Scientist: The target is a thioesterase from Rhodobacterales: MFHYPQKILFQHCDPAGIVFYPRYYEMLNACIEAWFDEVLGYSFAKMHGADGRGVPTVWQNAEFHAPSRHGDALGFALRVTQVGTSSLDLEVQATCDKDQRAHFTCRLVFIRKDNGRSEPWPPELRQKLLNISKEDM

The starting design is a 65-residue minibinder: GRYISRLSLRAEEDDDGLYVRLVMAHIVGDDEDDDEILAEKRMPADATPAELSAGMDEVARAFFN

Co-folded model of the target and the binder:
Amino acid sequence: MFHYPQKILFQHCDPAGIVFYPRYYEMLNACIEAWFDEVLGYSFAKMHGADGRGVPTVWQNAEFHAPSRHGDALGFALRVTQVGTSSLDLEVQATCDKDQRAHFTCRLVFIRKDNGRSEPWPPELRQKLLNISKEDM
Amino acid sequence: GRYISRLSLRAEEDDDGLYVRLVMAHIVGDDEDDDEILAEKRMPADATPAELSAGMDEVARAFFN
Repeated sequence: MFHYPQKILFQHCDPAGIVFYPRYYEMLNACIEAWFDEVLGYSFAKMHGADGRGVPTVWQNAEFHAPSRHGDALGFALRVTQVGTSSLDLEVQATCDKDQRAHFTCRLVFIRKDNGRSEPWPPELRQKLLNISKEDM
Repeated sequence: GRYISRLSLRAEEDDDGLYVRLVMAHIVGDDEDDDEILAEKRMPADATPAELSAGMDEVARAFFN
């Protein structure tokens, strides 16, 4: 399970000092990008740049269970829940001091940027994803 | 009171083609179909990340007006 720390800054908060819900998605996107780079060894720079590929989101869902405030130290815990031929399902839990703050689920699809069509994961990458999925289950 | 809220994005298709639906809701039961929808917005299927972020901001803020 991949862990991504995020301290809550003023830029994340509404005037009342509570995290504005869309800012959680920005933190989630950063967590996912870091996971691709650090765990899969497949940075977005290489994927989008050199390879001309992408992993757009087909759907995403966030449940907000408790407010987070400026200065909170959040932990994002990411796990793989399903690996398809061209798709990837992720679950991410955001906690502060073991208290649940937000829960995310999403599906990404591996595509060619030049035509927008889905494409099978490269075999070596798919094997890494399957191994991680077994460890996260 | 304390509410559990949901902010979701989903690519959907109708007779006119593919689009992205953004939804802000209160969770009422165990099934997403039971949610009380508070705001929603349709975005073009080719919306950029910046446009999607702005749409999410709009949907989340409309709840408080």

Where do they meet?

Colleague: The binder's first strand pairs with a target strand running from V58 to F64, while its helix lies against target F20, P22 and Y25. The structures and effects described here are all computed, not measured. Each trial makes replacements in the best binder so far, the template.

Scientist: How is predicted binding affected by L9Q?

Colleague: Positively. Position 9, on the pairing strand, keeps its backbone hydrogen bond and packing with target Q60. Glutamine's amide adds a hydrogen bond that leucine cannot make, which probably explains the gain. Q9 joins the template.

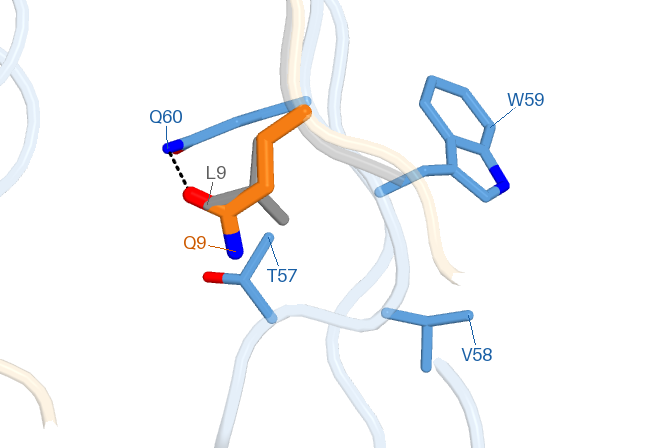
L9Q beside target W59 and Q60, with the old side chain gray, the new one orange and the target blue. The close-ups each come from a single predicted structure, whose polar contacts are dashed; only those that persist from model to model count as bonds in the text.

Scientist: If you tried S5G/L7Y, what would you anticipate?

Colleague: A large predicted decline. Both strand positions keep their backbone pairing, but glycine loses serine's contact with target Y21. Leucine nestled among target Y21, P22, Y25 and F64, whereas tyrosine packs against Y25 and Q60. The ring may be too big, or glycine may make the strand too flexible.

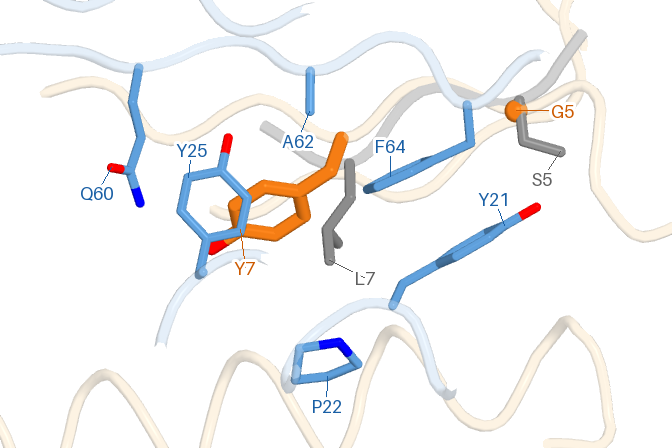
S5G/L7Y with target Y21, P22, Y25 and F64.

Scientist: Would you expect L52I to loosen the binder's hold?

Colleague: No, the modelled hold is about the same. At this helix position, neither side chain touches the target consistently. The template keeps leucine.

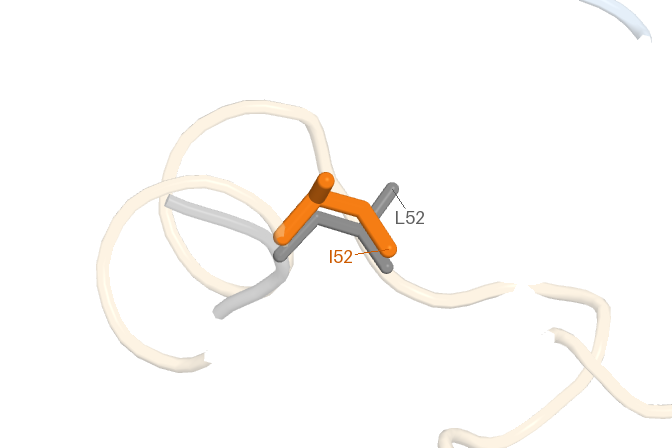
L52I, with no target residue near enough to draw.

Scientist: Imagine the template with S8H/D57Y. How would its affinity compare?

Colleague: Predicted affinity is far lower. On the strand, S8 lay against target N61. On the helix, D57 touched target F20 and formed a salt bridge with R23, which neutral tyrosine cannot do. The variant has no reliable placement, so its contacts can't show which replacement is responsible.

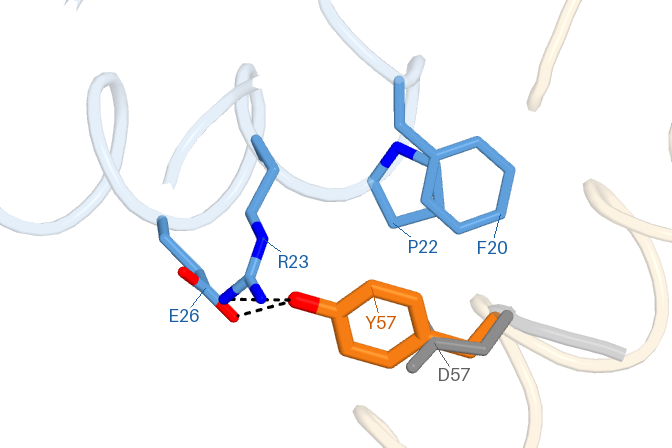
D57Y with target F20, P22 and R23.

Scientist: What does I4M/S5T do to predicted binding?

Colleague: It weakens it greatly. Early in the strand, I4 rested on target H65, while S5 touched target Y21 and paired with F64. Threonine's extra methyl might crowd that spot, or flexible methionine might support the strand less well, but the new arrangement is too uncertain to tell.

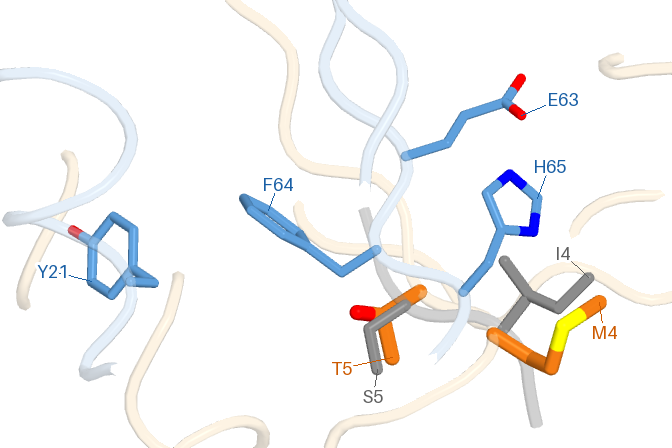
I4M/S5T with target Y21, F64 and H65.

Scientist: What outcome would you anticipate from Q9L/A11L?

Colleague: A predicted decline. Leucine at 9 keeps only the backbone bond to target Q60. Further along the strand, A11 grazed target V58, and L11 finds no lasting contact. The binder also shifts, and its R6 loses a salt bridge to target E63. Removing the amide plausibly contributes.

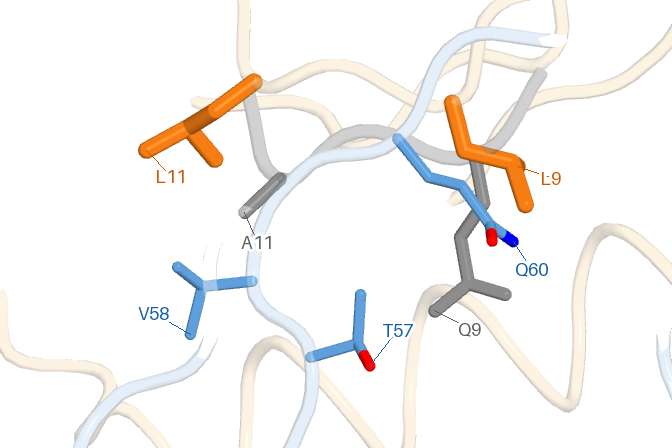
Q9L/A11L with target T57, V58 and Q60.

Scientist: Would I4V/A11L/F64L loosen the hold?

Colleague: No, it is predicted to tighten it. Valine still rests on target H65, and L11 now makes a backbone hydrogen bond with target V58, extending the strand pairing. On the binder's helix, F64 touched target F20 and Y21, while L64 keeps only F20. The extra pairing may help, though no single replacement can be credited. All three enter the template.

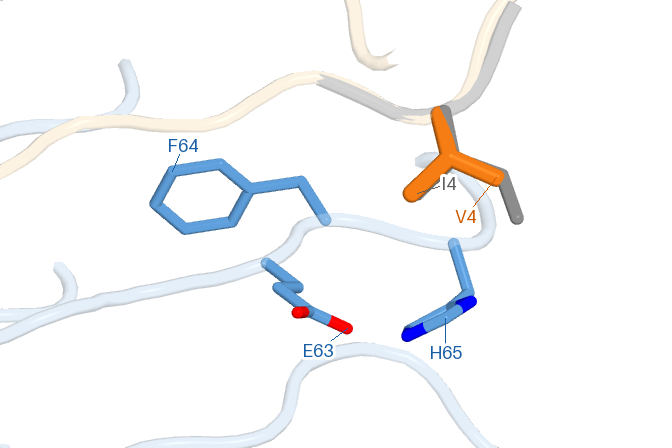
I4V with target E63, F64 and H65.

Scientist: Picture a version differing only by V4Y/S5F. How does it compare?

Colleague: Its expected affinity is far lower, with no dependable docked position. Two aromatic rings replace the small side chains beside target H65 and Y21, and I suspect they obstruct the strand's close approach. Either could be the cause.

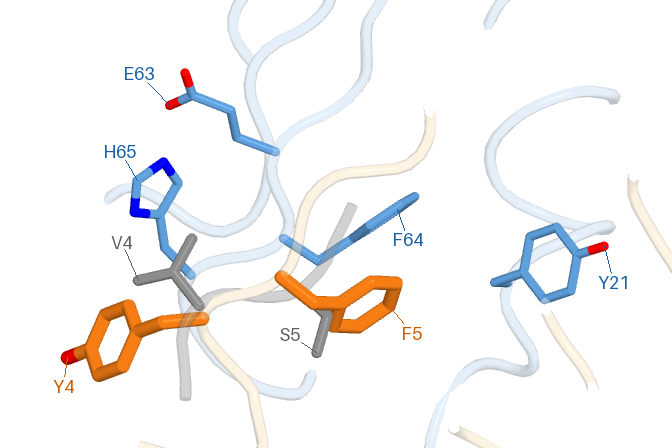
V4Y/S5F with target Y21, F64 and H65.

Scientist: How does binding respond to L7I?

Colleague: Very negatively, in the prediction. Isoleucine keeps the backbone bonds and the packing against target Y21, Y25 and F64, but misses P22. That small change hardly explains so large a drop. Since the tyrosine variant also fared badly, I infer that this hydrophobic patch prefers leucine's shape, branched farther from the backbone.

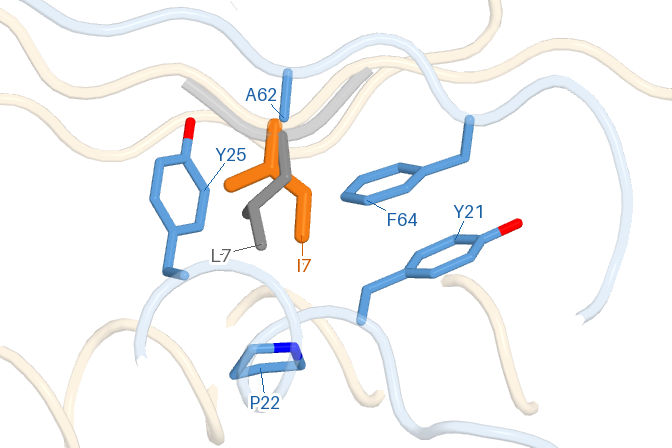
L7I with target Y21, P22, Y25 and F64.

Scientist: Suppose you tried R6S/Q9Y/A60F. What would you expect?

Colleague: A decline in modelled binding. Serine gives up arginine's salt bridge to target E63 and hydrogen bond to N61. Tyrosine packs against target Q60 without glutamine's extra hydrogen bond. On the helix, A60 touched target F20 and P22, while phenylalanine meets P22 and Y25, and the binder shifts. The lost polar contacts may matter, but the effects can't be separated.

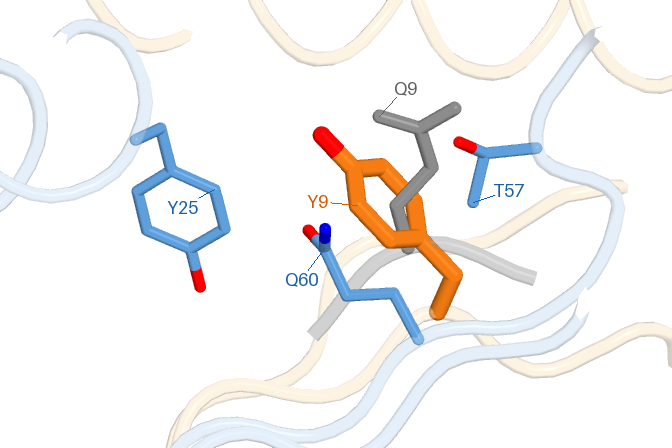
Q9Y with target Y25, T57 and Q60.

Scientist: Do you expect D33S/L52I to weaken the grip?

Colleague: No, the predicted grip strengthens. Loop position 33 has no regular target contact before or after, but the binder repositions and I52 now packs against target V58. Binder V4 and R6 gain packing on target E63, and S8 hydrogen-bonds to target N61, although L7 leaves target P22.

L52I alone changed little in an earlier template, so D33S may contribute indirectly, perhaps by removing a charge from an acidic loop. Both replacements carry forward.

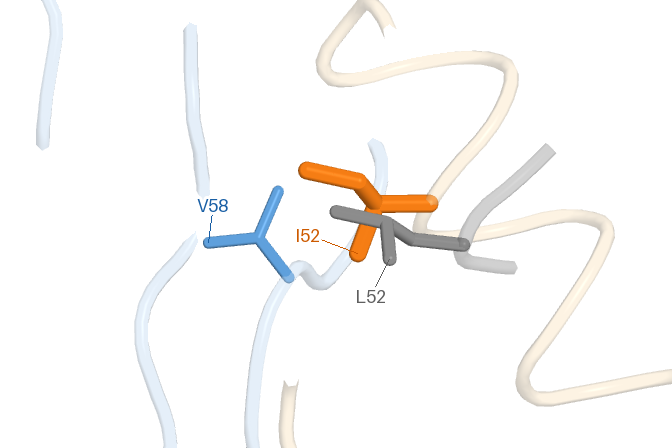
L52I beside target V58, with the old binder overlaid on the new pose.

Scientist: Imagine adding R10K/A50Y. Where would affinity stand?

Colleague: Far below the template's, as predicted. On the strand, R10 lay against target W59, and lysine loses that contact despite having the same charge. In the template's new position, helix residue A50 sits against target G116 and shares a backbone hydrogen bond with it. Tyrosine loses both interactions as the binder moves. Arginine's flat end may suit the tryptophan ring, and tyrosine may be too bulky beside the loop.

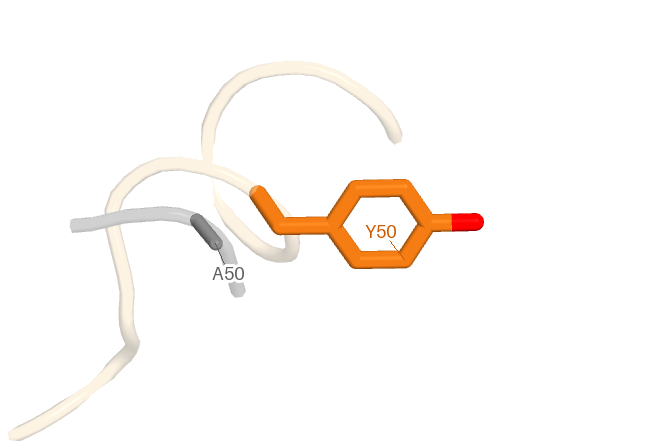
A50Y, with the old binder overlaid on the new pose and no target residue near enough to draw.

Scientist: How is predicted binding affected by V4D?

Colleague: Negatively. Valine packed against target E63 and H65, whereas aspartate only brushes target F64 and H65. Binder S8 also loses its hydrogen bond to target N61. A negative charge near E63 is probably unwelcome, and aspartate generally suits strands less well than valine.

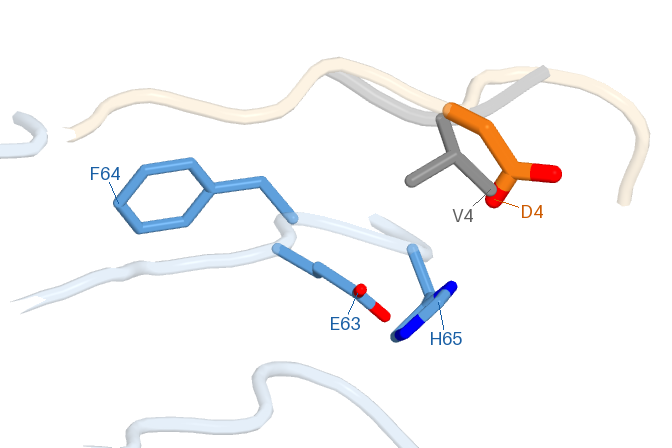
V4D with target E63, F64 and H65.

Scientist: And if you tried M56L?

Colleague: Essentially no predicted change. From the helix, methionine lies along target T57, V58, W59 and Q60, while leucine touches only V58. That hydrophobic contact may be enough, so broader contact needn't mean a better design. M56 stays.

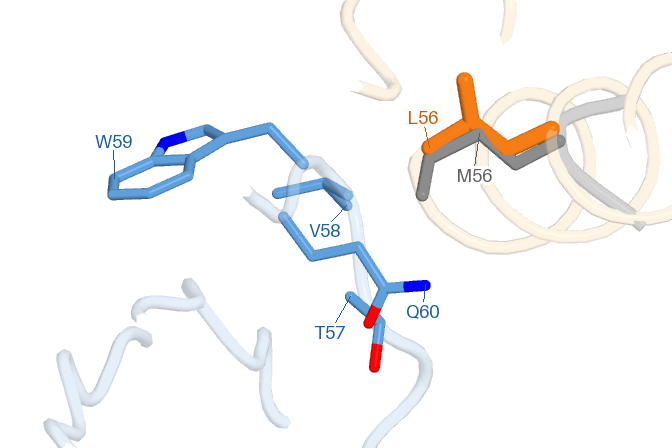
M56L with target T57, V58, W59 and Q60.

Scientist: Would S8A/A50F loosen the hold?

Colleague: Yes, it is predicted to loosen greatly. Alanine lacks the hydroxyl of S8, and the hydrogen bond to target N61 disappears. Phenylalanine at 50 loses contact with target G116, and the binder shifts. This echoes A50Y and suggests there is little room there, although neither ring was tried alone.

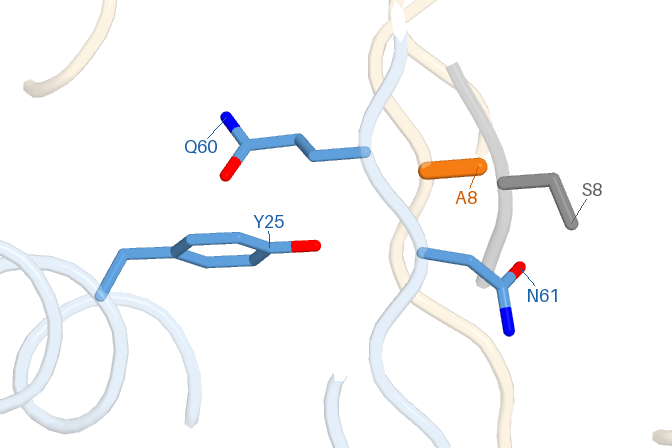
S8A with target Y25, Q60 and N61.

Scientist: Imagine Q9L as the only difference from the template. How would affinity compare?

Colleague: Predicted affinity is lower. The backbone pairing with target Q60 survives, but the additional hydrogen bond goes, as does binder R6's salt bridge to target E63. This isolated reversal supports the idea that the amide matters at position 9.

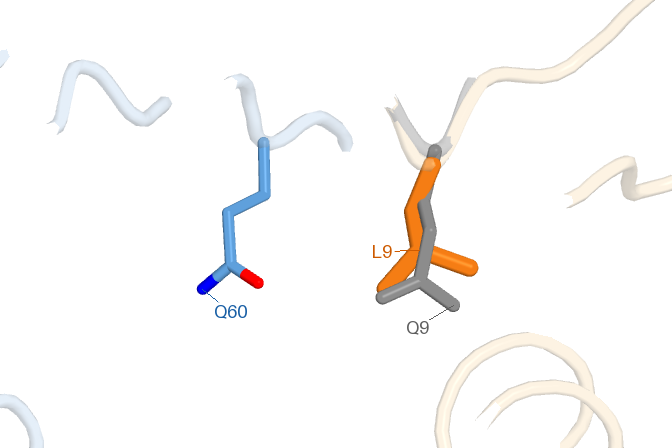
Q9L beside target Q60.

Scientist: Which design comes out best?

Colleague: The one carrying I4V/L9Q/A11L/D33S/L52I/F64L, with a confidently modelled interface and far better predicted binding than the start: GRYVSRLSQRLEEDDDGLYVRLVMAHIVGDDESDDEILAEKRMPADATPAEISAGMDEVARAFLN

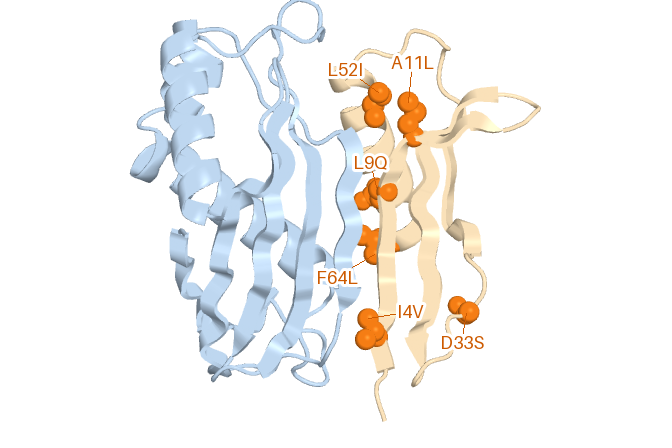
The final complex, with the target pale blue, the binder pale orange and the changed side chains as orange spheres.

Scientist: So what does this target want from a binder?

Colleague: The predictions favor a strand paired with target Q60, A62 and F64 through binder positions 9, 7 and 5. Single replacements give the clearest guidance: an uncharged, hydrophobic side chain such as valine at 4, leucine at 7 against target Y21, Y25 and F64, and glutamine at 9 for target Q60.

Combined replacements suggest, less certainly, keeping serine at 5 and 8, arginine at 6 for target E63, and arginine at 10 for target W59. On the helix, the favored design has a small A50 against target G116, hydrophobic residues at 52 and 56 on target V58, and F63 and L64 against the target's F20 to P22 patch. Methionine or leucine serves at 56.

The predictions argue against aspartate at 4, isoleucine at 7 and leucine at 9, and more tentatively against aromatic rings at 4, 5, 7 and 50.